# Editing a minibinder against a YceI family protein

The starting design was a 94-residue helical minibinder with no well-defined position on its target, a YceI family protein from Actinomycetes. All structures here were computed, and every verdict on binding is a prediction drawn from a modelled interface, with nothing measured.

Target sequence: MAELDASMSGEWRFDPEHTRVGFSAKHAMITTVRGAFNDVEGIIQLDADNLSASTVTVRLQATSVDTRNEKRDAHLRSPDFFDVETYPEIVFTSSTIDEVEENNFMVVGDLTIRDTTKQVAIPIVLLGVSRDPMGNLRAGFEATRRLNRRDYGLEWNLPLDTGGVLVSEKVTLEFEISAIKSEGEAQG

Starting design: SPQYFTEEELDELKNLTPEEQVEVVAEVAEENPEAAKQVVDRIAEIAYRKGLEAARGVLRAVRQYILGEVVSPKVEVQLAELFQAVKEVERELQ

The predicted pose of the binder on its target:
Amino acid sequence: MAELDASMSGEWRFDPEHTRVGFSAKHAMITTVRGAFNDVEGIIQLDADNLSASTVTVRLQATSVDTRNEKRDAHLRSPDFFDVETYPEIVFTSSTIDEVEENNFMVVGDLTIRDTTKQVAIPIVLLGVSRDPMGNLRAGFEATRRLNRRDYGLEWNLPLDTGGVLVSEKVTLEFEISAIKSEGEAQG
Amino acid sequence: SPQYFTEEELDELKNLTPEEQVEVVAEVAEENPEAAKQVVDRIAEIAYRKGLEAARGVLRAVRQYILGEVVSPKVEVQLAELFQAVKEVERELQ
């Protein structure tokens, strides 16, 4: 059973090989399009005794979007959508971190996509903390958040003949995070 | 600042469940975010008077609402304000 304690205080970095920042949306109202950003960087500064002093910053390289459809990914990178040449990063910067119940947190912060920044609340679950075979202290987190992509000016779509839309405005963000505590030689 | 609700209207919030209180904040915030601030403040006052478990009930209700709904940015801000106001109540009562 995992609980926050004082030994967990410090800097944690997302392990990109075991972290997924993904999304899903409905296509033609019945199928699900799934994608991810393959280039993710995250840093947690954790004060386990005073969560309000803690911070999280997440950076995604927008060009790393991957829906397993090369034509769609090229469009998502273009000025009609993410415009990755102008806005290379999608950034989340926390403002508050609070525990609601054991292992259940709420992180509020600013999410920037393109030229639009909006405050969002991200419910997060701590799944566990353990030492891996290399001796690293590792924590697993999971989060899900639904957003409307139009709130960030992401309005591209193709109309269906029946008056529907090809890809839904509602997008589910899916976070599977494995973070490693930085326990390096900085202490002298 | 303008008065959007009477004391009697605000006092009726005490008879709602935390889930219903959160829904009221969301509904009011969609129409008028400034009016929602009055509702947020009163819910925090009610939680303070009812005690620690009532405050925690509101915090859980906000989290569950965000998990279950697509929330516009202006509603998001007021739900975050509700969460923070009630979190402060929880800290004071602990």
């Amino acid at each position: 059973m995992a609980e926050l304690d004082a030994s967990m205080s410090g800097e944690w970095r997302f392990d990109p090989e075991h972290t997924r920042v993904g999304f899903s949306a409905k296509h033609a109202m019945i199928t699900t399009v799934r994608g991810a950003f393959n280039d993710v960087e995250g840093i947690i500064q954790l004060d386990a005794d005073n969560l309000s002093a803690s911070t999280v910053t997440v950076r995604l390289q927008a060009t790393s979007v991957d829906t397993r459809n090369e034509k769609r990914d090229a469009h998502l990178r273009s000025p009609d959508f993410f415009d990755v040449e102008t806005y290379p990063e999608i950034v989340f910067t926390s403002s508050t971190i609070d525990e609601v119940e054991e292992n259940n947190f709420m992180v509020v912060g600013d999410l920037t996509i393109r030229d639009t920044t909006k405050q969002v609340a991200i419910p997060i679950v701590l799944l566990g903390v353990s030492r891996d075979p290399m001796g690293n202290l590792r924590a697993g987190f999971e989060a899900t958040r639904r957003l409307n992509r139009r709130d960030y000016g992401l309005e591209w779509n193709l109309p269906l003949d029946t008056g529907g839309v090809l890809v839904s405005e509602k997008v589910t963000l899916e976070f599977e995070i494995s973070a490693i505590k930085s326990e390096g030689e900085a202490q002298g | 600042s303008p008065q959007y609700f009477t004391e009697e209207e605000l006092d009726e919030l005490k008879n709602l469940t935390p889930e219903e209180q959160v829904e009221v904040v969301a509904e009011v915030a969609e129409e008028n975010p400034e009016a929602a601030k009055q509702v947020v403040d009163r819910i925090a006052e009610i939680a303070y008077r009812k005690g620690l478990e009532a405050a925690r009930g509101v915090l859980r209700a906000v989290r569950q609402y965000i998990l279950g709904e697509v929330v516009s940015p202006k509603v998001e801000v007021q739900l975050a304000e509700l969460f923070q106001a009630v979190k402060e109540v929880e800290r004071e009562l602990q």

Each trial edited the best design so far, called the reference, and was compared with it.

## Trial 1: R63K

Binder R63, in helix 4, became lysine, which kept the positive charge. With the starting placement uncertain, the arginine had no assignable target partners. Predicted affinity fell. The edited binder could not be placed reliably either, so no contact explained the loss.

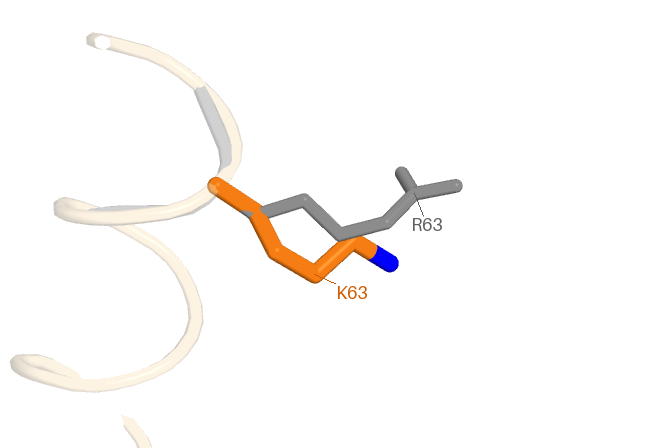
R63K with the old binder laid onto the new pose, the old side chain gray and the new one orange; target residues, otherwise blue, are too distant to be drawn. Throughout, dashed lines are the polar contacts of just the one model drawn; the text follows the consensus of the predictions, so the two can differ.

## Trial 2: V70Q and K87R

The binder's loop residue V70 became a polar glutamine, and K87 in helix 5 became arginine. Neither had known contacts. The pair scored below the reference. The binder's position stayed unresolved, and the effects of the two edits could not be separated.

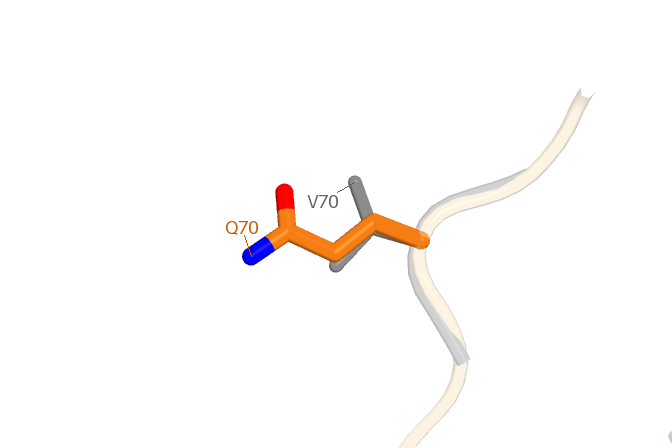
V70Q with the old binder overlaid on the new pose and no target residue near enough to draw.

## Trial 3: V71D

An acidic aspartate replaced V71, a binder loop residue with no established partner. The result was a predicted loss. No dependable pose emerged to show why.

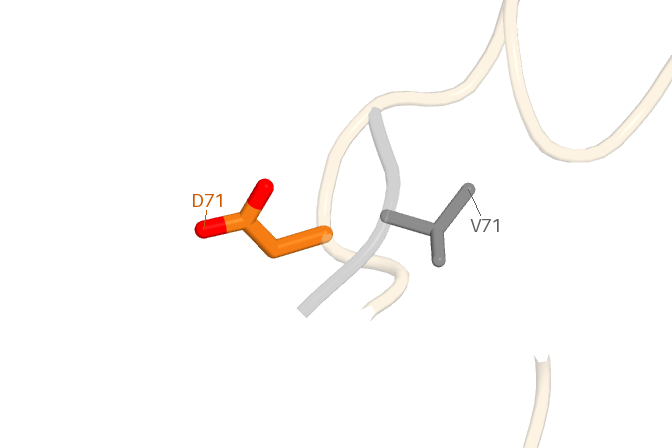
V71D, with the old binder superimposed on the new pose and no target residue within drawing range.

## Trial 4: R60M

Binder R60 in helix 4, whose contacts were undetermined, was exchanged for an uncharged methionine. The edit was predicted to be harmful. M60 had no identifiable partners, leaving the cause open.

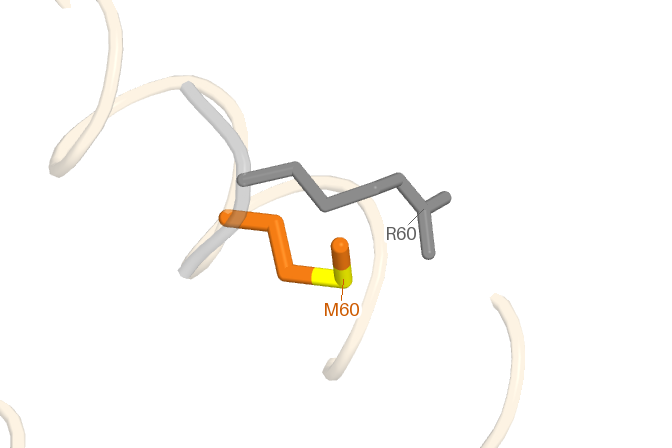
R60M after laying the old binder onto the new pose, with no target residue close enough to show.

## Trial 5: F83Y

This edit added a hydroxyl to the ring of binder F83, a helix 5 residue with no defined place on the target. Predicted affinity dropped. The docking remained too uncertain to say what the hydroxyl had done.

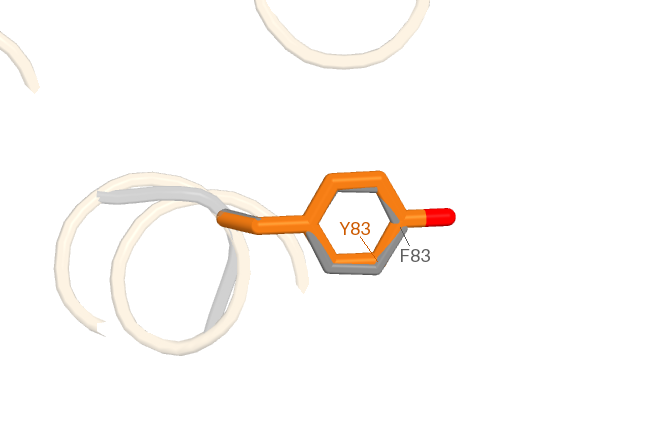
F83Y in an overlay of the old binder on the new pose, without any target residue near enough to appear.

## Trial 6: V71E and R91N

Binder V71 in the loop became glutamate and R91 in helix 5 became asparagine, making the design more negative. Neither old residue had a known partner. The variant scored below the reference and still lacked a settled pose. Both acidic replacements at position 71 had now accompanied predicted losses, although R91N could have contributed here.

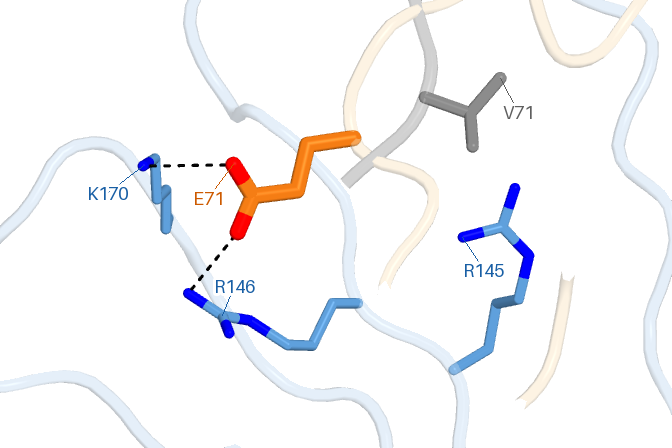
V71E shown with target R145, R146 and K170.

## Trial 7: E76R

The charge of binder E76 in helix 5 was reversed, with no reliable picture of what the glutamate touched. A predicted loss followed. R76 could not be located against the target either, so the result had no structural explanation.

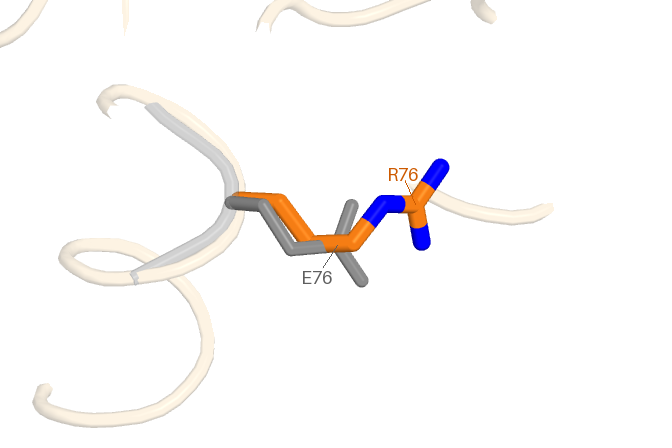
E76R with the old binder fitted onto the new pose; no target residue lies close enough to be drawn.

## Trial 8: F83I

A branched isoleucine replaced the ring of binder F83 in helix 5, still without assigned contacts. Predicted affinity fell, and the placement stayed ambiguous. Phenylalanine had outscored both a more polar and a smaller replacement, for reasons the models did not reveal.

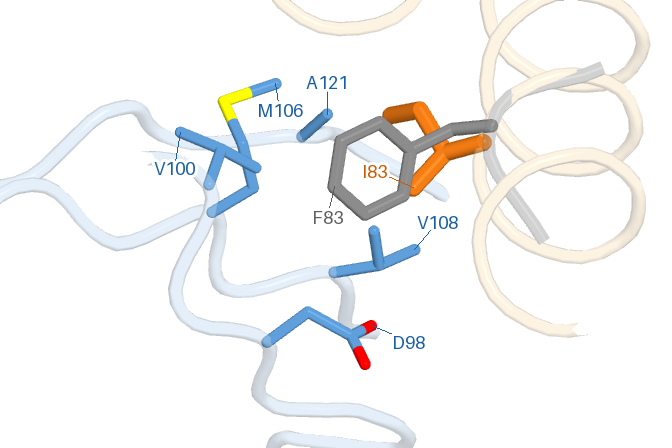
F83I shown with target D98, V100, M106, V108 and A121.

## Trial 9: I66K

Binder I66, a hydrophobic helix 4 residue with no established target contact, became a positively charged lysine. This was predicted to be harmful. There was again no trustworthy interface in which to look for a cause.

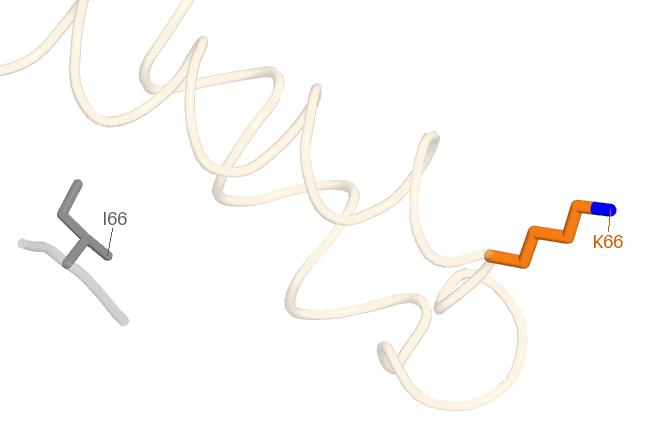
I66K with the old binder overlaid on the new pose and the target's residues too far away to draw.

## Trial 10: V70F

The binder's loop residue V70, whose partners were unknown, was enlarged to phenylalanine. The design scored about level with the reference, and the edit was not kept. F70 rested against target R146 and K170. An aromatic ring can lie along the carbon stems of such side chains, but these contacts brought no clear predicted gain.

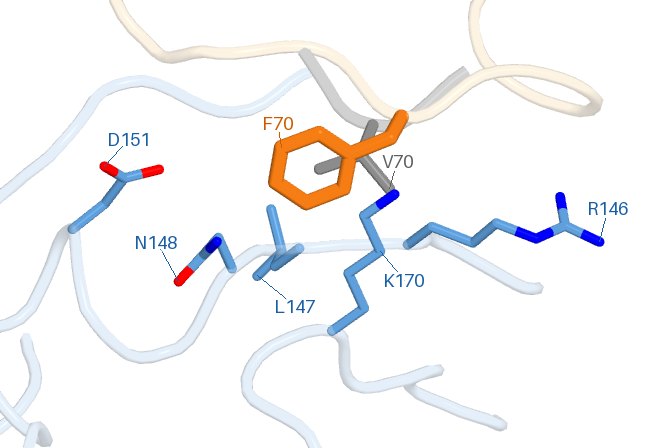
V70F shown with target R146, L147, N148, D151 and K170.

## Trial 11: I66D

Aspartate took the place of binder I66 in helix 4, which still had no defined contacts. Predicted affinity fell, and no clear pose appeared. Charges of both signs had now scored below isoleucine, suggesting that the position preferred a nonpolar side chain.

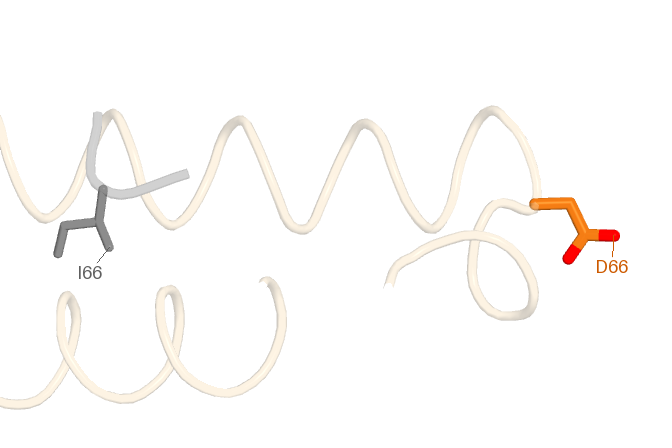
I66D with the old binder superimposed on the new pose; no target residue is near enough to include.

## Trial 12: R63W and I66F

Two binder residues a turn apart in helix 4 became aromatic, R63 as tryptophan and I66 as phenylalanine. Neither had identifiable partners beforehand. Predicted affinity rose, and this design became the reference.

W63 lay against target V100, N104, M106, P123 and V125 and formed a hydrogen bond to the backbone of F105. Binder F66 shared target M106 and P123 and also reached A121 and R145. The rings probably helped by covering a largely hydrophobic patch on the target's strands, with the tryptophan's hydrogen bond helping to set the orientation. Because the edits came together, neither could be credited alone.

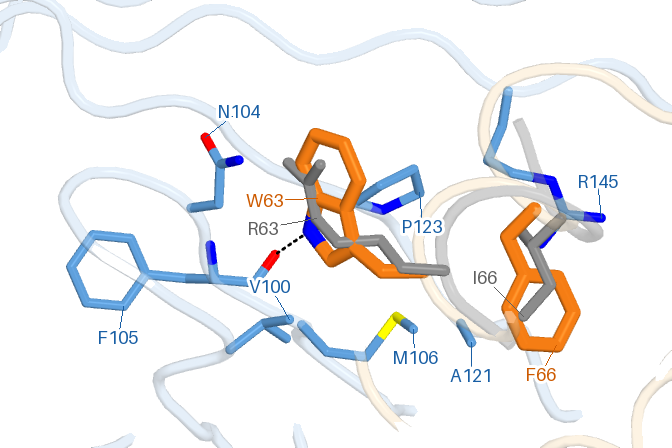
R63W and I66F shown with target V100, N104, F105, M106, A121, P123 and R145.

## Trial 13: L67R

Binder L67 in helix 4, which leaned on target P123, became arginine. The edit was predicted to be helpful and was carried forward.

R67 kept the contact with P123 and added a salt bridge to target E142. The backbone of binder F66 also gained a hydrogen bond to target R145. Arginine likely suited this border of the patch because its carbon stem could stand in for leucine while its charged tip reached an acidic partner.

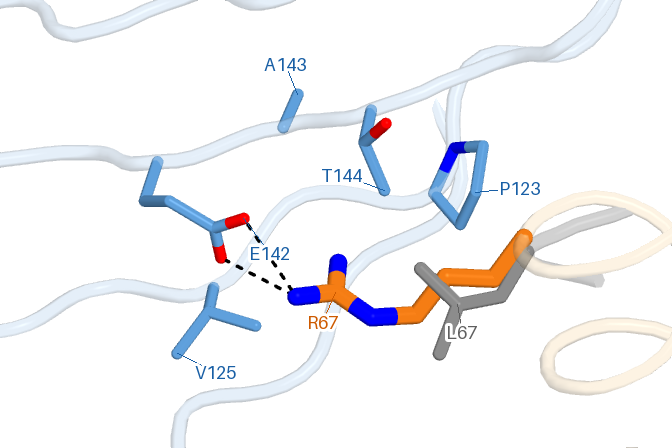
L67R shown with target P123, V125, E142, A143 and T144.

## Trial 14: A80I

Binder A80 in helix 5, which only grazed target Q119, was replaced by isoleucine. The predicted gain was large, and the variant became the reference.

I80 fitted against target V108, Q119 and A121. The bigger nonpolar side chain probably filled space that alanine had left open between helix 5 and the target's strands. That packing apparently outweighed the loss of a hydrogen bond between binder Q84 and target D98.

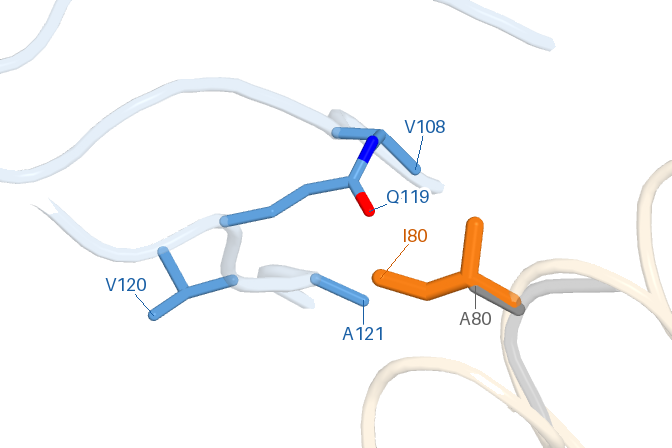
A80I shown with target V108, Q119, V120 and A121.

## Trial 15: W63V and F66Q

In the binder's helix 4, W63 became valine and F66 became glutamine. The rings had covered the patch around target M106 and P123, with W63 also hydrogen-bonded to the backbone of target F105. The variant scored far below the reference.

V63 still touched target V100, M106 and P123, but lost N104, V125 and the hydrogen bond. Q66 kept only its backbone hydrogen bond to target R145. Elsewhere, binder R60 lost its packing against target V100 and binder R67 its salt bridge to E142, while binder V70 picked up target N148. Removing the rings likely uncovered the patch and loosened nearby contacts, though each edit's share was unknown.

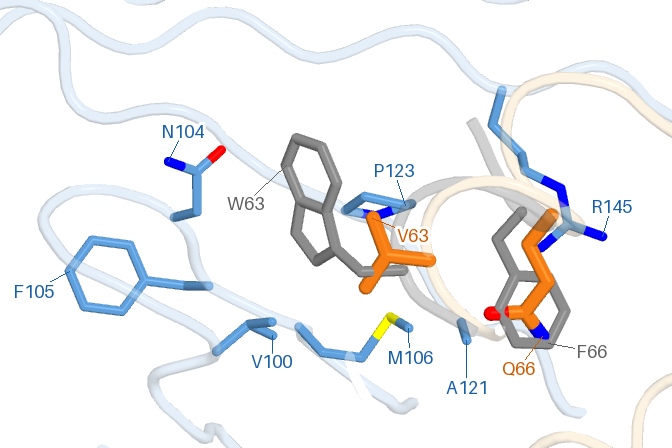
W63V and F66Q shown with target V100, N104, F105, M106, A121, P123 and R145.

## Trial 16: F66W

Binder F66 was enlarged to tryptophan. It had contacted target M106, A121, P123 and R145, with a hydrogen bond from its backbone to R145. Predicted affinity fell sharply.

W66 touched the same residues, but the hydrogen bond disappeared and binder I80 lost contact with target A121. The bulkier ring may have pushed the surfaces out of their close fit, suggesting that size and shape mattered here as well as nonpolar character.

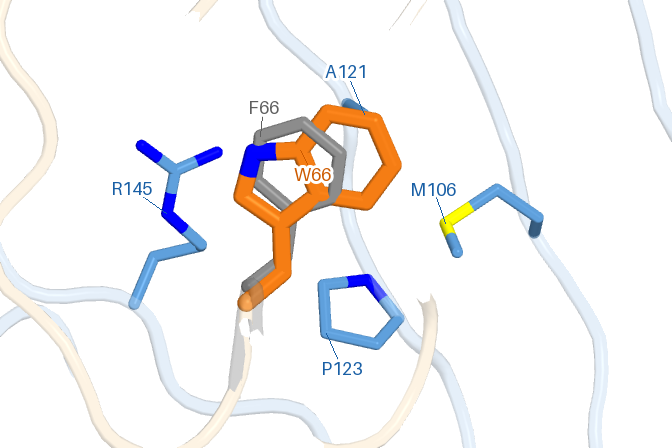
F66W shown with target M106, A121, P123 and R145.

## Trial 17: K87E

Glutamate replaced binder K87 in helix 5, which had lain against target D98 and hydrogen-bonded to the backbone of E99. The outcome was a predicted loss.

E87 still touched D98, now placing two negative charges close together. The hydrogen bond was gone, as was the salt bridge from binder R91 to D98. Repulsion and the missing hydrogen bond donor were plausible causes on this acidic stretch of the target.

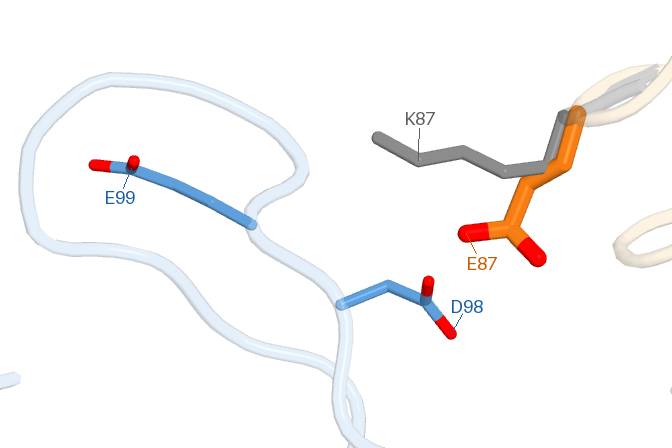
K87E shown with target D98 and E99.

## Trial 18: R91M

Binder R91 in helix 5, which formed a salt bridge with target D98, became methionine. The edit was predicted to be harmless but offered no clear gain, so the reference stood.

M91 made no lasting contact with the target. The salt bridge therefore seemed to contribute little, as is common for charge pairs exposed to water. By inference, its disappearance was probably not the main cost of K87E.

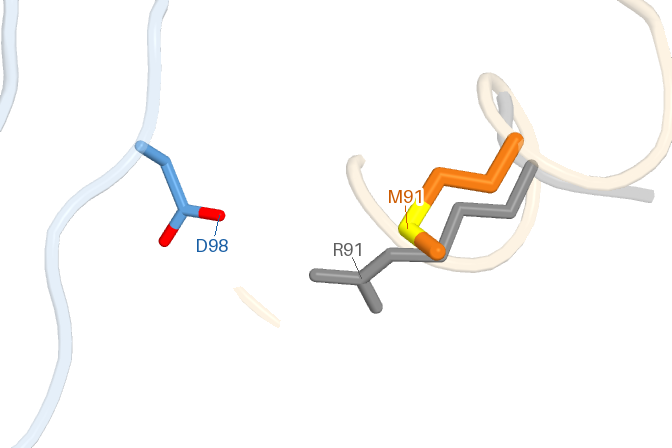
R91M shown with target D98.

## The resulting design

The best design carried R63W, I66F, L67R and A80I. It scored far above the start, and its interface was predicted with confidence.

Final sequence: SPQYFTEEELDELKNLTPEEQVEVVAEVAEENPEAAKQVVDRIAEIAYRKGLEAARGVLRAVWQYFRGEVVSPKVEVQLIELFQAVKEVERELQ

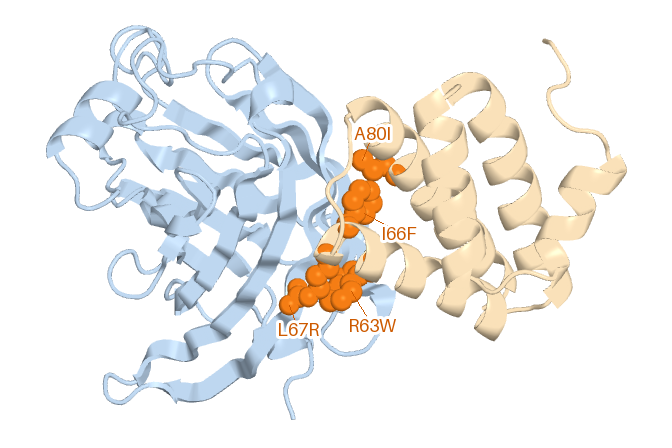
The whole final complex, with the target pale blue, the binder pale orange and the side chains that differ from the start as orange spheres.

## What this target wants from a binder

The predictions favored well-fitted hydrophobic side chains over the strand surface formed by target V100, M106, V108, A121 and P123. Binder helix 4 supplied a tryptophan at 63, combining broad packing with a hydrogen bond, and a phenylalanine at 66. Helix 5 supplied a branched nonpolar residue at 80, the only single edit with a large predicted gain, and F83, which met target D98, V100 and M106.

Around this core, the favored design matched the target's charges. Binder R67 paired with target E142, and binder K87 lay beside target D98 and E99. Binder R60 formed a salt bridge with target E101, while binder E76 paired with target R145 and hydrogen-bonded to the backbone of A121. Positions 60, 76 and 83 were edited only before a pose emerged, so their roles were less directly tested. Binder V70 lay against target R146, L147 and K170, and the unedited P73 against target K118 and D151. The charge at binder position 91 appeared dispensable.

The predictions argued against trading both helix 4 rings for smaller side chains, putting a charge or an oversized ring at 66, and bringing an acidic residue at 87 up to target D98.